Side chains at the interface of a nucleotidyltransferase minibinder

We start with an 84-residue minibinder that lays its second and third helices, and the loop between them, against a helical face of a nucleotidyltransferase from Bacillota. Every structure and every effect on binding here is computed, and none is measured.

Here is the target: MQIHLGQWAKENDGMDERESIVLSYQRAFRLLLHLKNVIAASKQVSAEDELLKEVYRDSIVKKYEILEDQLWKLLSRIFKASGLELNNPRACYRQAFKEGWIQNIDVWNDILHSRNAAAHVYNEEDYEQIKNRIVSQYVHEIEALLKYIKKEVIDRDLWNEPDRV

And here is the starting binder: MKTQEEQLKEINKELLELEEFLNKIKGNDKEGYKEAKKRIKELTKKFDKFLKEGSDDPKVDELLQFLFDLESQLFAQGIEEAKQ

Computed backbone of the complex, before any changes:
Amino acid sequence: MQIHLGQWAKENDGMDERESIVLSYQRAFRLLLHLKNVIAASKQVSAEDELLKEVYRDSIVKKYEILEDQLWKLLSRIFKASGLELNNPRACYRQAFKEGWIQNIDVWNDILHSRNAAAHVYNEEDYEQIKNRIVSQYVHEIEALLKYIKKEVIDRDLWNEPDRV
Amino acid sequence: MKTQEEQLKEINKELLELEEFLNKIKGNDKEGYKEAKKRIKELTKKFDKFLKEGSDDPKVDELLQFLFDLESQLFAQGIEEAKQ
Repeated sequence: MQIHLGQWAKENDGMDERESIVLSYQRAFRLLLHLKNVIAASKQVSAEDELLKEVYRDSIVKKYEILEDQLWKLLSRIFKASGLELNNPRACYRQAFKEGWIQNIDVWNDILHSRNAAAHVYNEEDYEQIKNRIVSQYVHEIEALLKYIKKEVIDRDLWNEPDRV
Repeated sequence: MKTQEEQLKEINKELLELEEFLNKIKGNDKEGYKEAKKRIKELTKKFDKFLKEGSDDPKVDELLQFLFDLESQLFAQGIEEAKQ
């Protein structure tokens, strides 16, 4: 089932709903850029500077946590516009998979698991592994989903200023 | 408690004070660096709360951008000190 923003906006006189989704997307995208920037900057850190490596790792993981929270809420807003009340991240990602917006549900289960684990991890080794998965895989998966949403959900609506980011 | 508007005004003031503080940190000011990192961590927690509560206020996004720009400034100072 495909969801088109313009379809529901006309039916609901839903400028507030459409505006809310666009603003939510812009926030998620800005958070993605912050995460990408800190990841890129972290590559300038000497392998021998353990303190600075830890500082960047903590920033990366925290930005990831914030981004993941806003990403599932963006999905929740989009699906609510089509009549689906999905109020948790697992349900949102499962629906996105059903719609064909994401291709590998196992990776997204890992994304959610790592996000939840990051909030409770005290073990340095596990925390480092989470950071490595964010840098090597999760950030790319999140970017792909946000690009898909921009192109196929927001821009296909064909309302004024479809390229707002 | 405080309203969202009052909390955002307080955060804005804290960010401006942090910026001023960062301008005072010299390259070898280890205690200044620690204090700046602490303030950034505390401010990040405040923004995390706003975002989790679902605030739509674009001021939140503007101030978060400001915070992360200051974080980048502090981290860049740390890289330069590590190279020395």

Along the binder's second helix, K37, T44 and L51 rest on target V55, K62 and Q70, respectively. Binder D56 in the loop pairs with target R77, and the third helix presents D61, Q65, F68, E71, F75 and I79. Each round makes one mutation in the reference, meaning the best design so far.

We begin with E71W in the third helix, where the glutamate hydrogen-bonds to target S59 and forms a salt bridge with target K63. The mutation is predicted to destabilize the complex severely. No reliable pose emerges, plausibly because a bulky, neutral ring cannot stand in for that polar pairing.

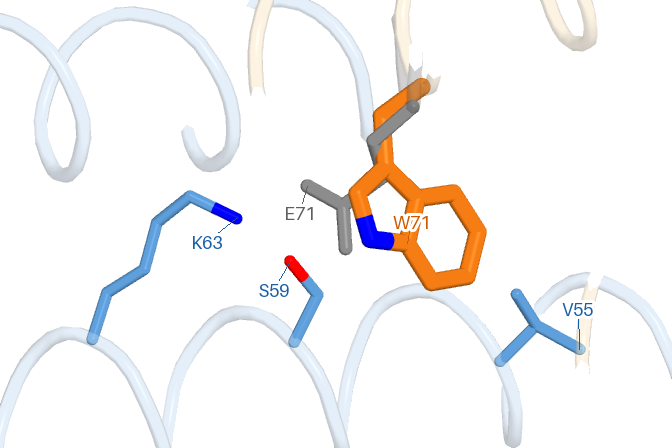
E71W laid onto the earlier design's pose, with the old side chain gray, the new one orange, and target V55, S59 and K63 blue. In every panel, a dashed line is a polar contact in that particular model; a bond that most other predictions lack is treated as absent in the text.

Round two, F75A, changes a third-helix ring that lies against target V55, Y56 and S59. Strong destabilization is predicted. The binder cannot be placed with confidence, which suggests that a methyl group leaves too much of this patch uncovered.

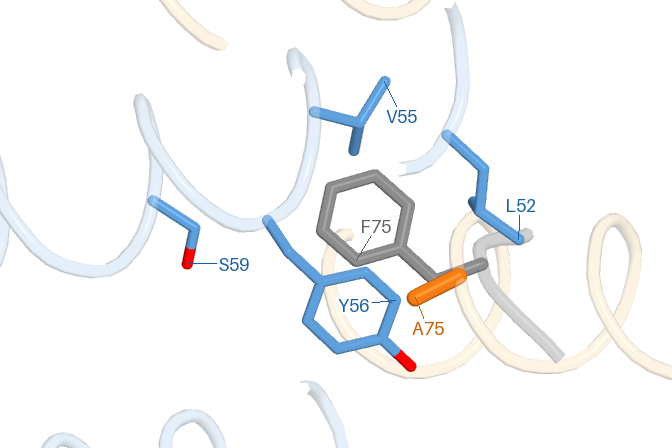
F75A with target L52, V55, Y56 and S59.

Next comes Y33F in the second helix, where the tyrosine only grazes target L52 and V55. This is predicted to stabilize the complex, and F33 enters the reference. The new ring settles against target L51, L52 and V55, probably because these nonpolar side chains accept it more readily without the hydroxyl.

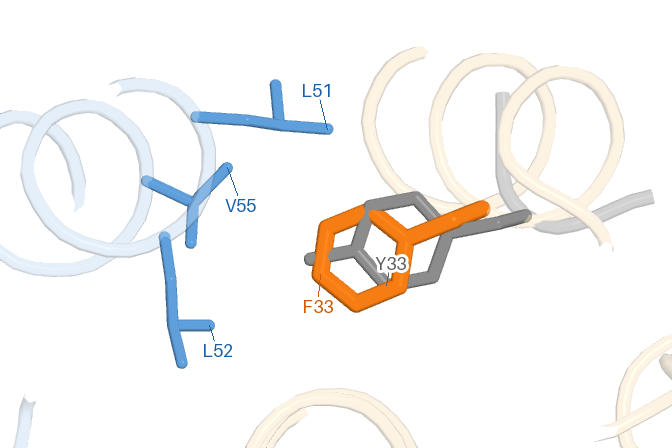
Y33F with target L51, L52 and V55.

In round four we have F75V, at a ring that now touches target V38 as well as V55, Y56 and S59. The complex is predicted to be far less stable. Valine reaches only target Y56, so being hydrophobic is apparently not enough without the size.

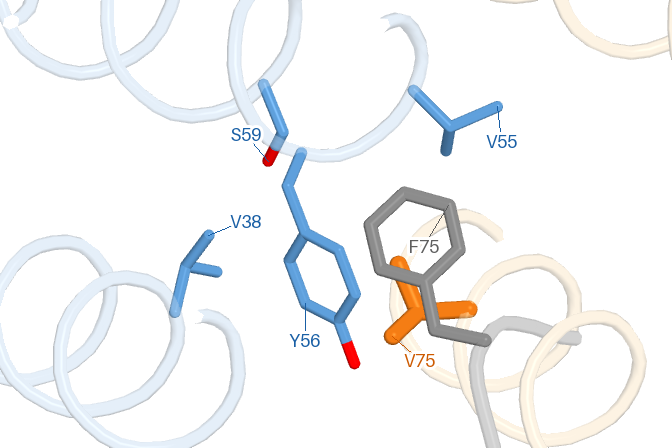
F75V with target V38, V55, Y56 and S59.

K34A shortens a second-helix lysine that leans on target L51. Predicted stability is essentially unchanged, and the reference keeps K34. Alanine makes no lasting contact, and binder K37 loses its salt bridge to target E54, so neither interaction seems to contribute much.

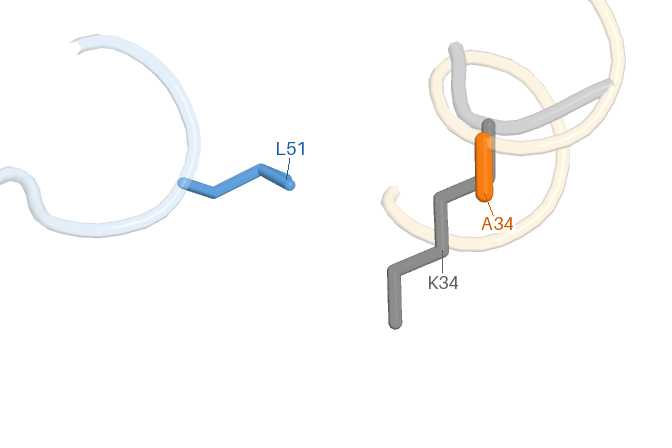
K34A with target L51.

Round six is D61E, at a third-helix aspartate that forms salt bridges with target R27 and R30. It is predicted to destabilize the complex greatly. Glutamate lies against R27 and keeps that bridge but loses the other. Since the charge is the same, the extra length likely misplaces the carboxylate.

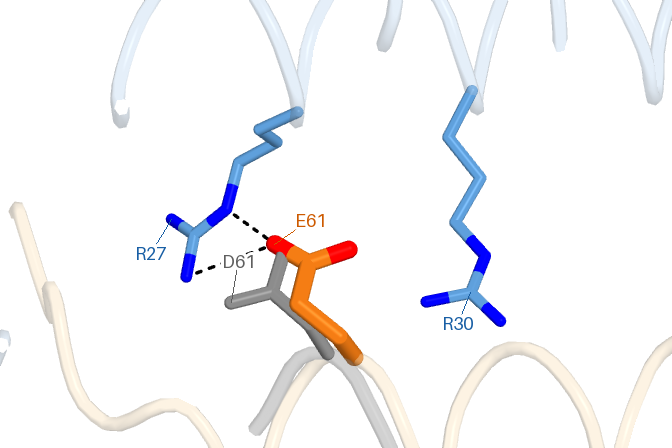
D61E with target R27 and R30.

We move into the loop with S55D, where the serine's backbone hydrogen-bonds to target R27. The prediction is a large destabilization. That bond survives with aspartate, so the contacts leave the result unexplained.

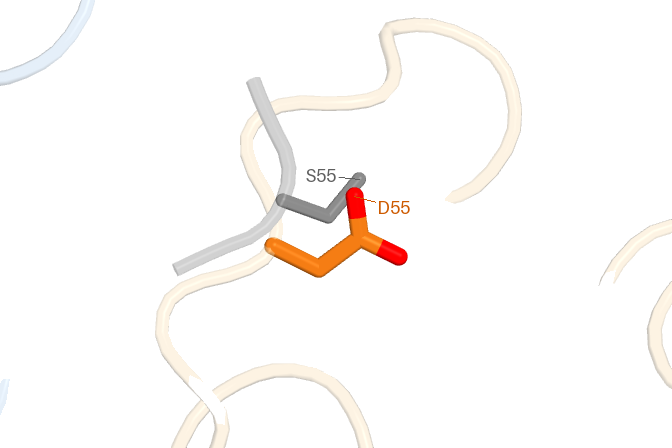
S55D, with no target residue near enough to draw.

Back on the third helix, F68M replaces a ring resting on target H34 and K63. This is predicted to destabilize the complex sharply. Methionine touches the same residues, so the contacts offer no clear cause, though a flexible chain may fill the space less well than a flat ring.

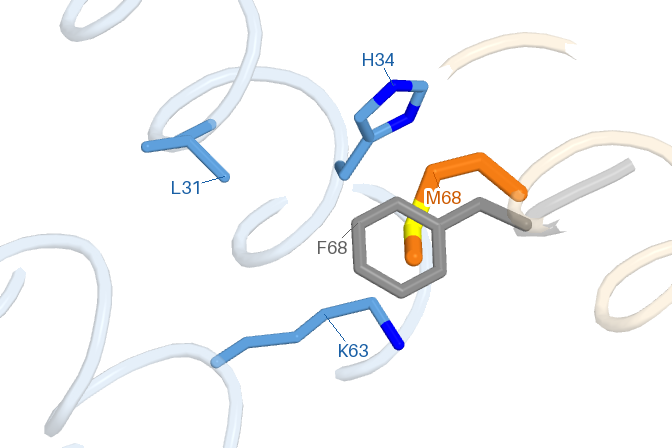
F68M with target L31, H34 and K63.

Round nine, D61Q, puts an amide in place of the acid paired with target R27 and R30. Predicted stability falls steeply. Glutamine touches R27 but bridges to neither arginine, and other contacts shift, with binder D56 gaining a bridge to target R27 and binder K37 losing one to target D58. Taken with D61E, this suggests that position 61 needs both negative charge and a short reach.

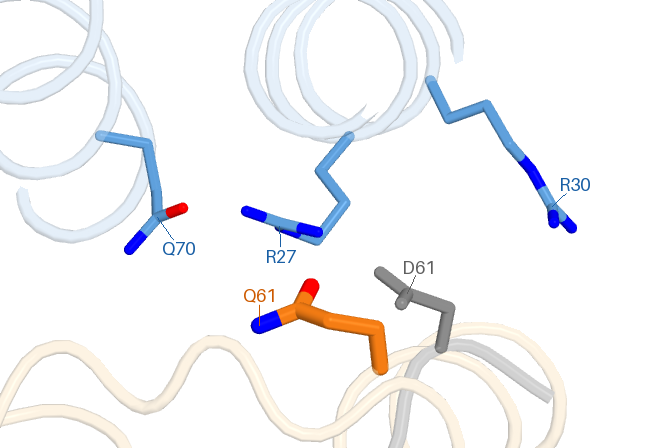
D61Q with target R27, R30 and Q70.

G54F adds a ring to a loop glycine that just brushes target R77. The mutation is predicted to destabilize the complex heavily. Phenylalanine finds no steady partner, binder K52 loses its backbone hydrogen bond to target K73, and binder D48 ends up near the like-charged target E65. Perhaps the loop depends on a backbone shape that glycine adopts easily.

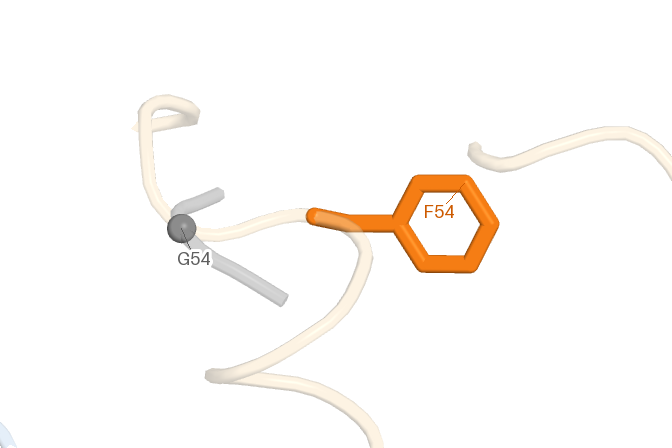
G54F, with the old binder laid onto the new pose and no target residue near enough to draw.

Round eleven applies E71W to the reference that carries F33, again replacing the partner of target S59 and K63. As before, major destabilization is predicted, and there is no trustworthy pose. Closer packing at binder position 33 apparently cannot make up for this substitution.

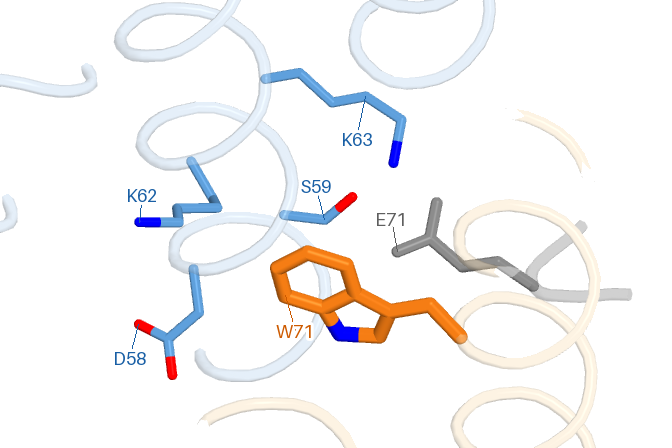
E71W with target D58, S59, K62 and K63.

S55E returns us to the loop serine whose backbone bonds to target R27. The modelled complex is much less stable. The bond again persists, so the contacts give no explanation. With both acids faring poorly, the loop may prefer a small, neutral residue here.

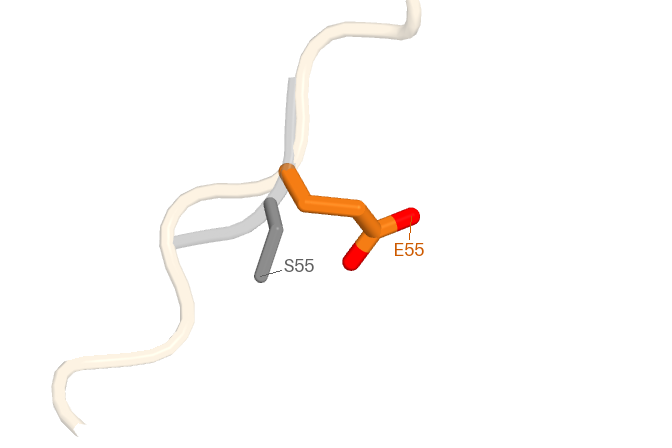
S55E, with no target residue close enough to show.

F75Y adds a hydroxyl to the ring that covers target V38, V55, Y56 and S59. It is predicted to destabilize the complex strongly. Tyrosine keeps all of those contacts except V38, while binder K34 and K37 let go of target L51 and E54, respectively. The hydroxyl may fit this largely nonpolar site poorly and nudge the binder aside.

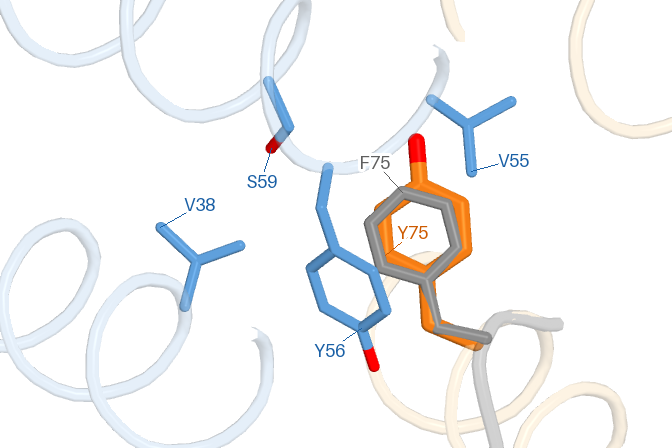
F75Y with target V38, V55, Y56 and S59.

Round fourteen is D48L, at a second-helix aspartate in marginal contact with target K62 and I66. This is predicted to destabilize the complex, though less drastically. Leucine meets target E65 and I66, and binder V60 takes over from binder L51 against target R27. The added packing may not repay the loss of an acid near target K62.

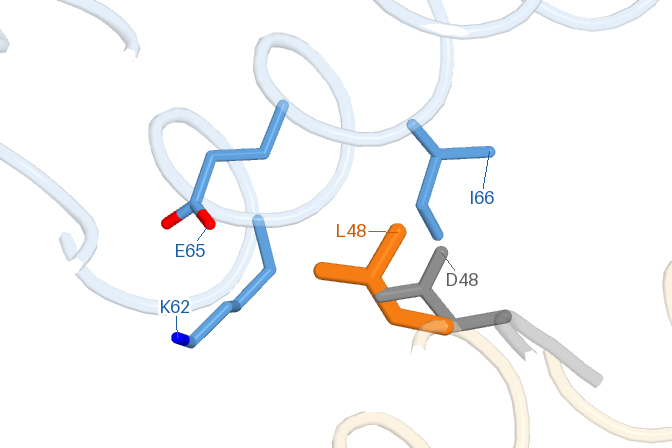
D48L with target K62, E65 and I66.

With Q65F, we change a third-helix glutamine that hydrogen-bonds to target H34. The mutation is predicted to stabilize the complex, so F65 joins F33 in the reference. The ring spreads across target R30, L31 and H34, and that broader packing likely outweighs the hydrogen bond. Elsewhere, binder D56 gains a hydrogen bond to target S20 and binder K52 is no longer close to the like-charged target R115, although binder K37 loses its bridge to target D58.

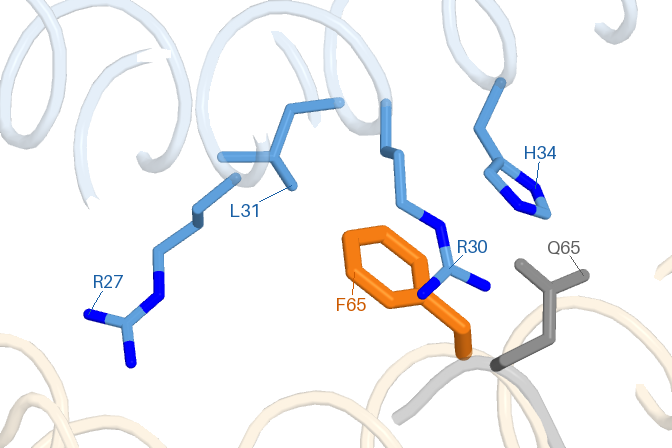
Q65F with target R27, R30, L31 and H34.

F75E puts an acid where the ring meets target V38, V55, Y56 and S59. A large loss of stability is predicted. Glutamate touches Y56 and hydrogen-bonds to S59, but leaves both valines. Contacts gained by binder K37 and I79 do not compensate, probably because this patch needs broad nonpolar cover.

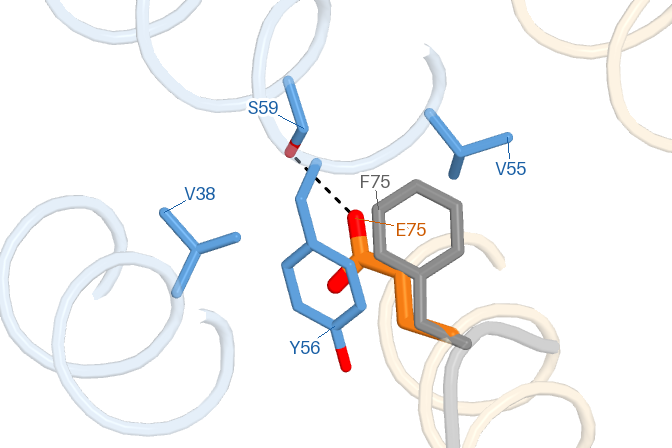
F75E with target V38, V55, Y56 and S59.

Round seventeen, D69Y, alters a third-helix aspartate that skims target H34. The predicted effect is about neutral, and the reference stays as it is. Tyrosine makes no persistent contact, so its ring presumably adds little to the interface.

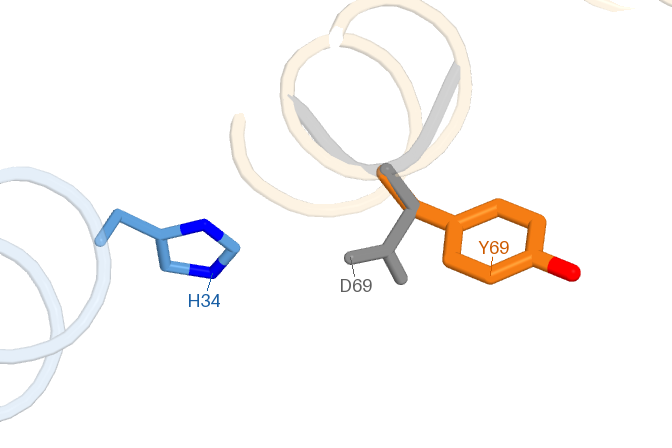
D69Y with target H34.

K37V replaces a second-helix lysine that bridges to target E54 and rests on target V55. It is predicted to stabilize the complex, and V37 is kept. Valine retains the V55 contact, binder K41 gains packing and a salt bridge with target D58, and binder I79 reaches target Q44, while binder F75 leaves target V38. A compact nonpolar residue may suit this spot and let its neighbours settle differently.

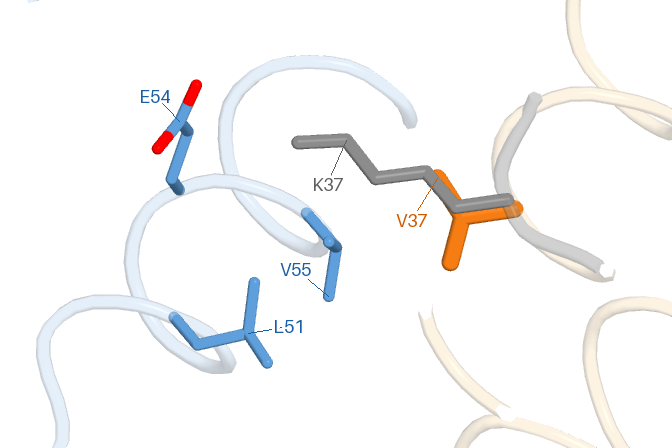
K37V with target L51, E54 and V55.

The best design overall therefore carries Y33F, K37V and Q65F. Its interface is modelled with confidence, and its complex is predicted to be far more stable than the starting one.

Here is its sequence: MKTQEEQLKEINKELLELEEFLNKIKGNDKEGFKEAVKRIKELTKKFDKFLKEGSDDPKVDELLFFLFDLESQLFAQGIEEAKQ

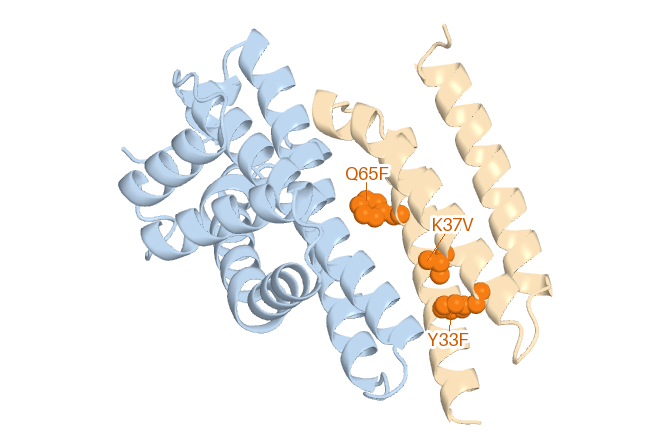
The whole final complex, with the target pale blue, the binder pale orange, and the side chains that differ from the start as orange spheres.

So what does this target want from a binder? The predictions favor nonpolar cover over target L51, L52, V55 and Y56, supplied by phenylalanines at binder positions 33 and 75 and a compact valine at 37. They also favor phenylalanines at binder positions 65 and 68, around target H34. The target's basic residues are best met with well-placed acids: a short aspartate at binder position 61 for target R27, a glutamate at 71 for target K63, and an aspartate at 48, which pairs with target K62 in the final model.

The predictions argue against shrinking binder F75 or making it more polar, trading the ring at 68 for methionine, lengthening or neutralizing the acid at 61, and making 48 or 71 hydrophobic. In the binder's loop, where the backbone bonds to target arginines, they favor keeping glycine at 54 and serine at 55, and avoiding a bulky ring at the first or an acid at the second.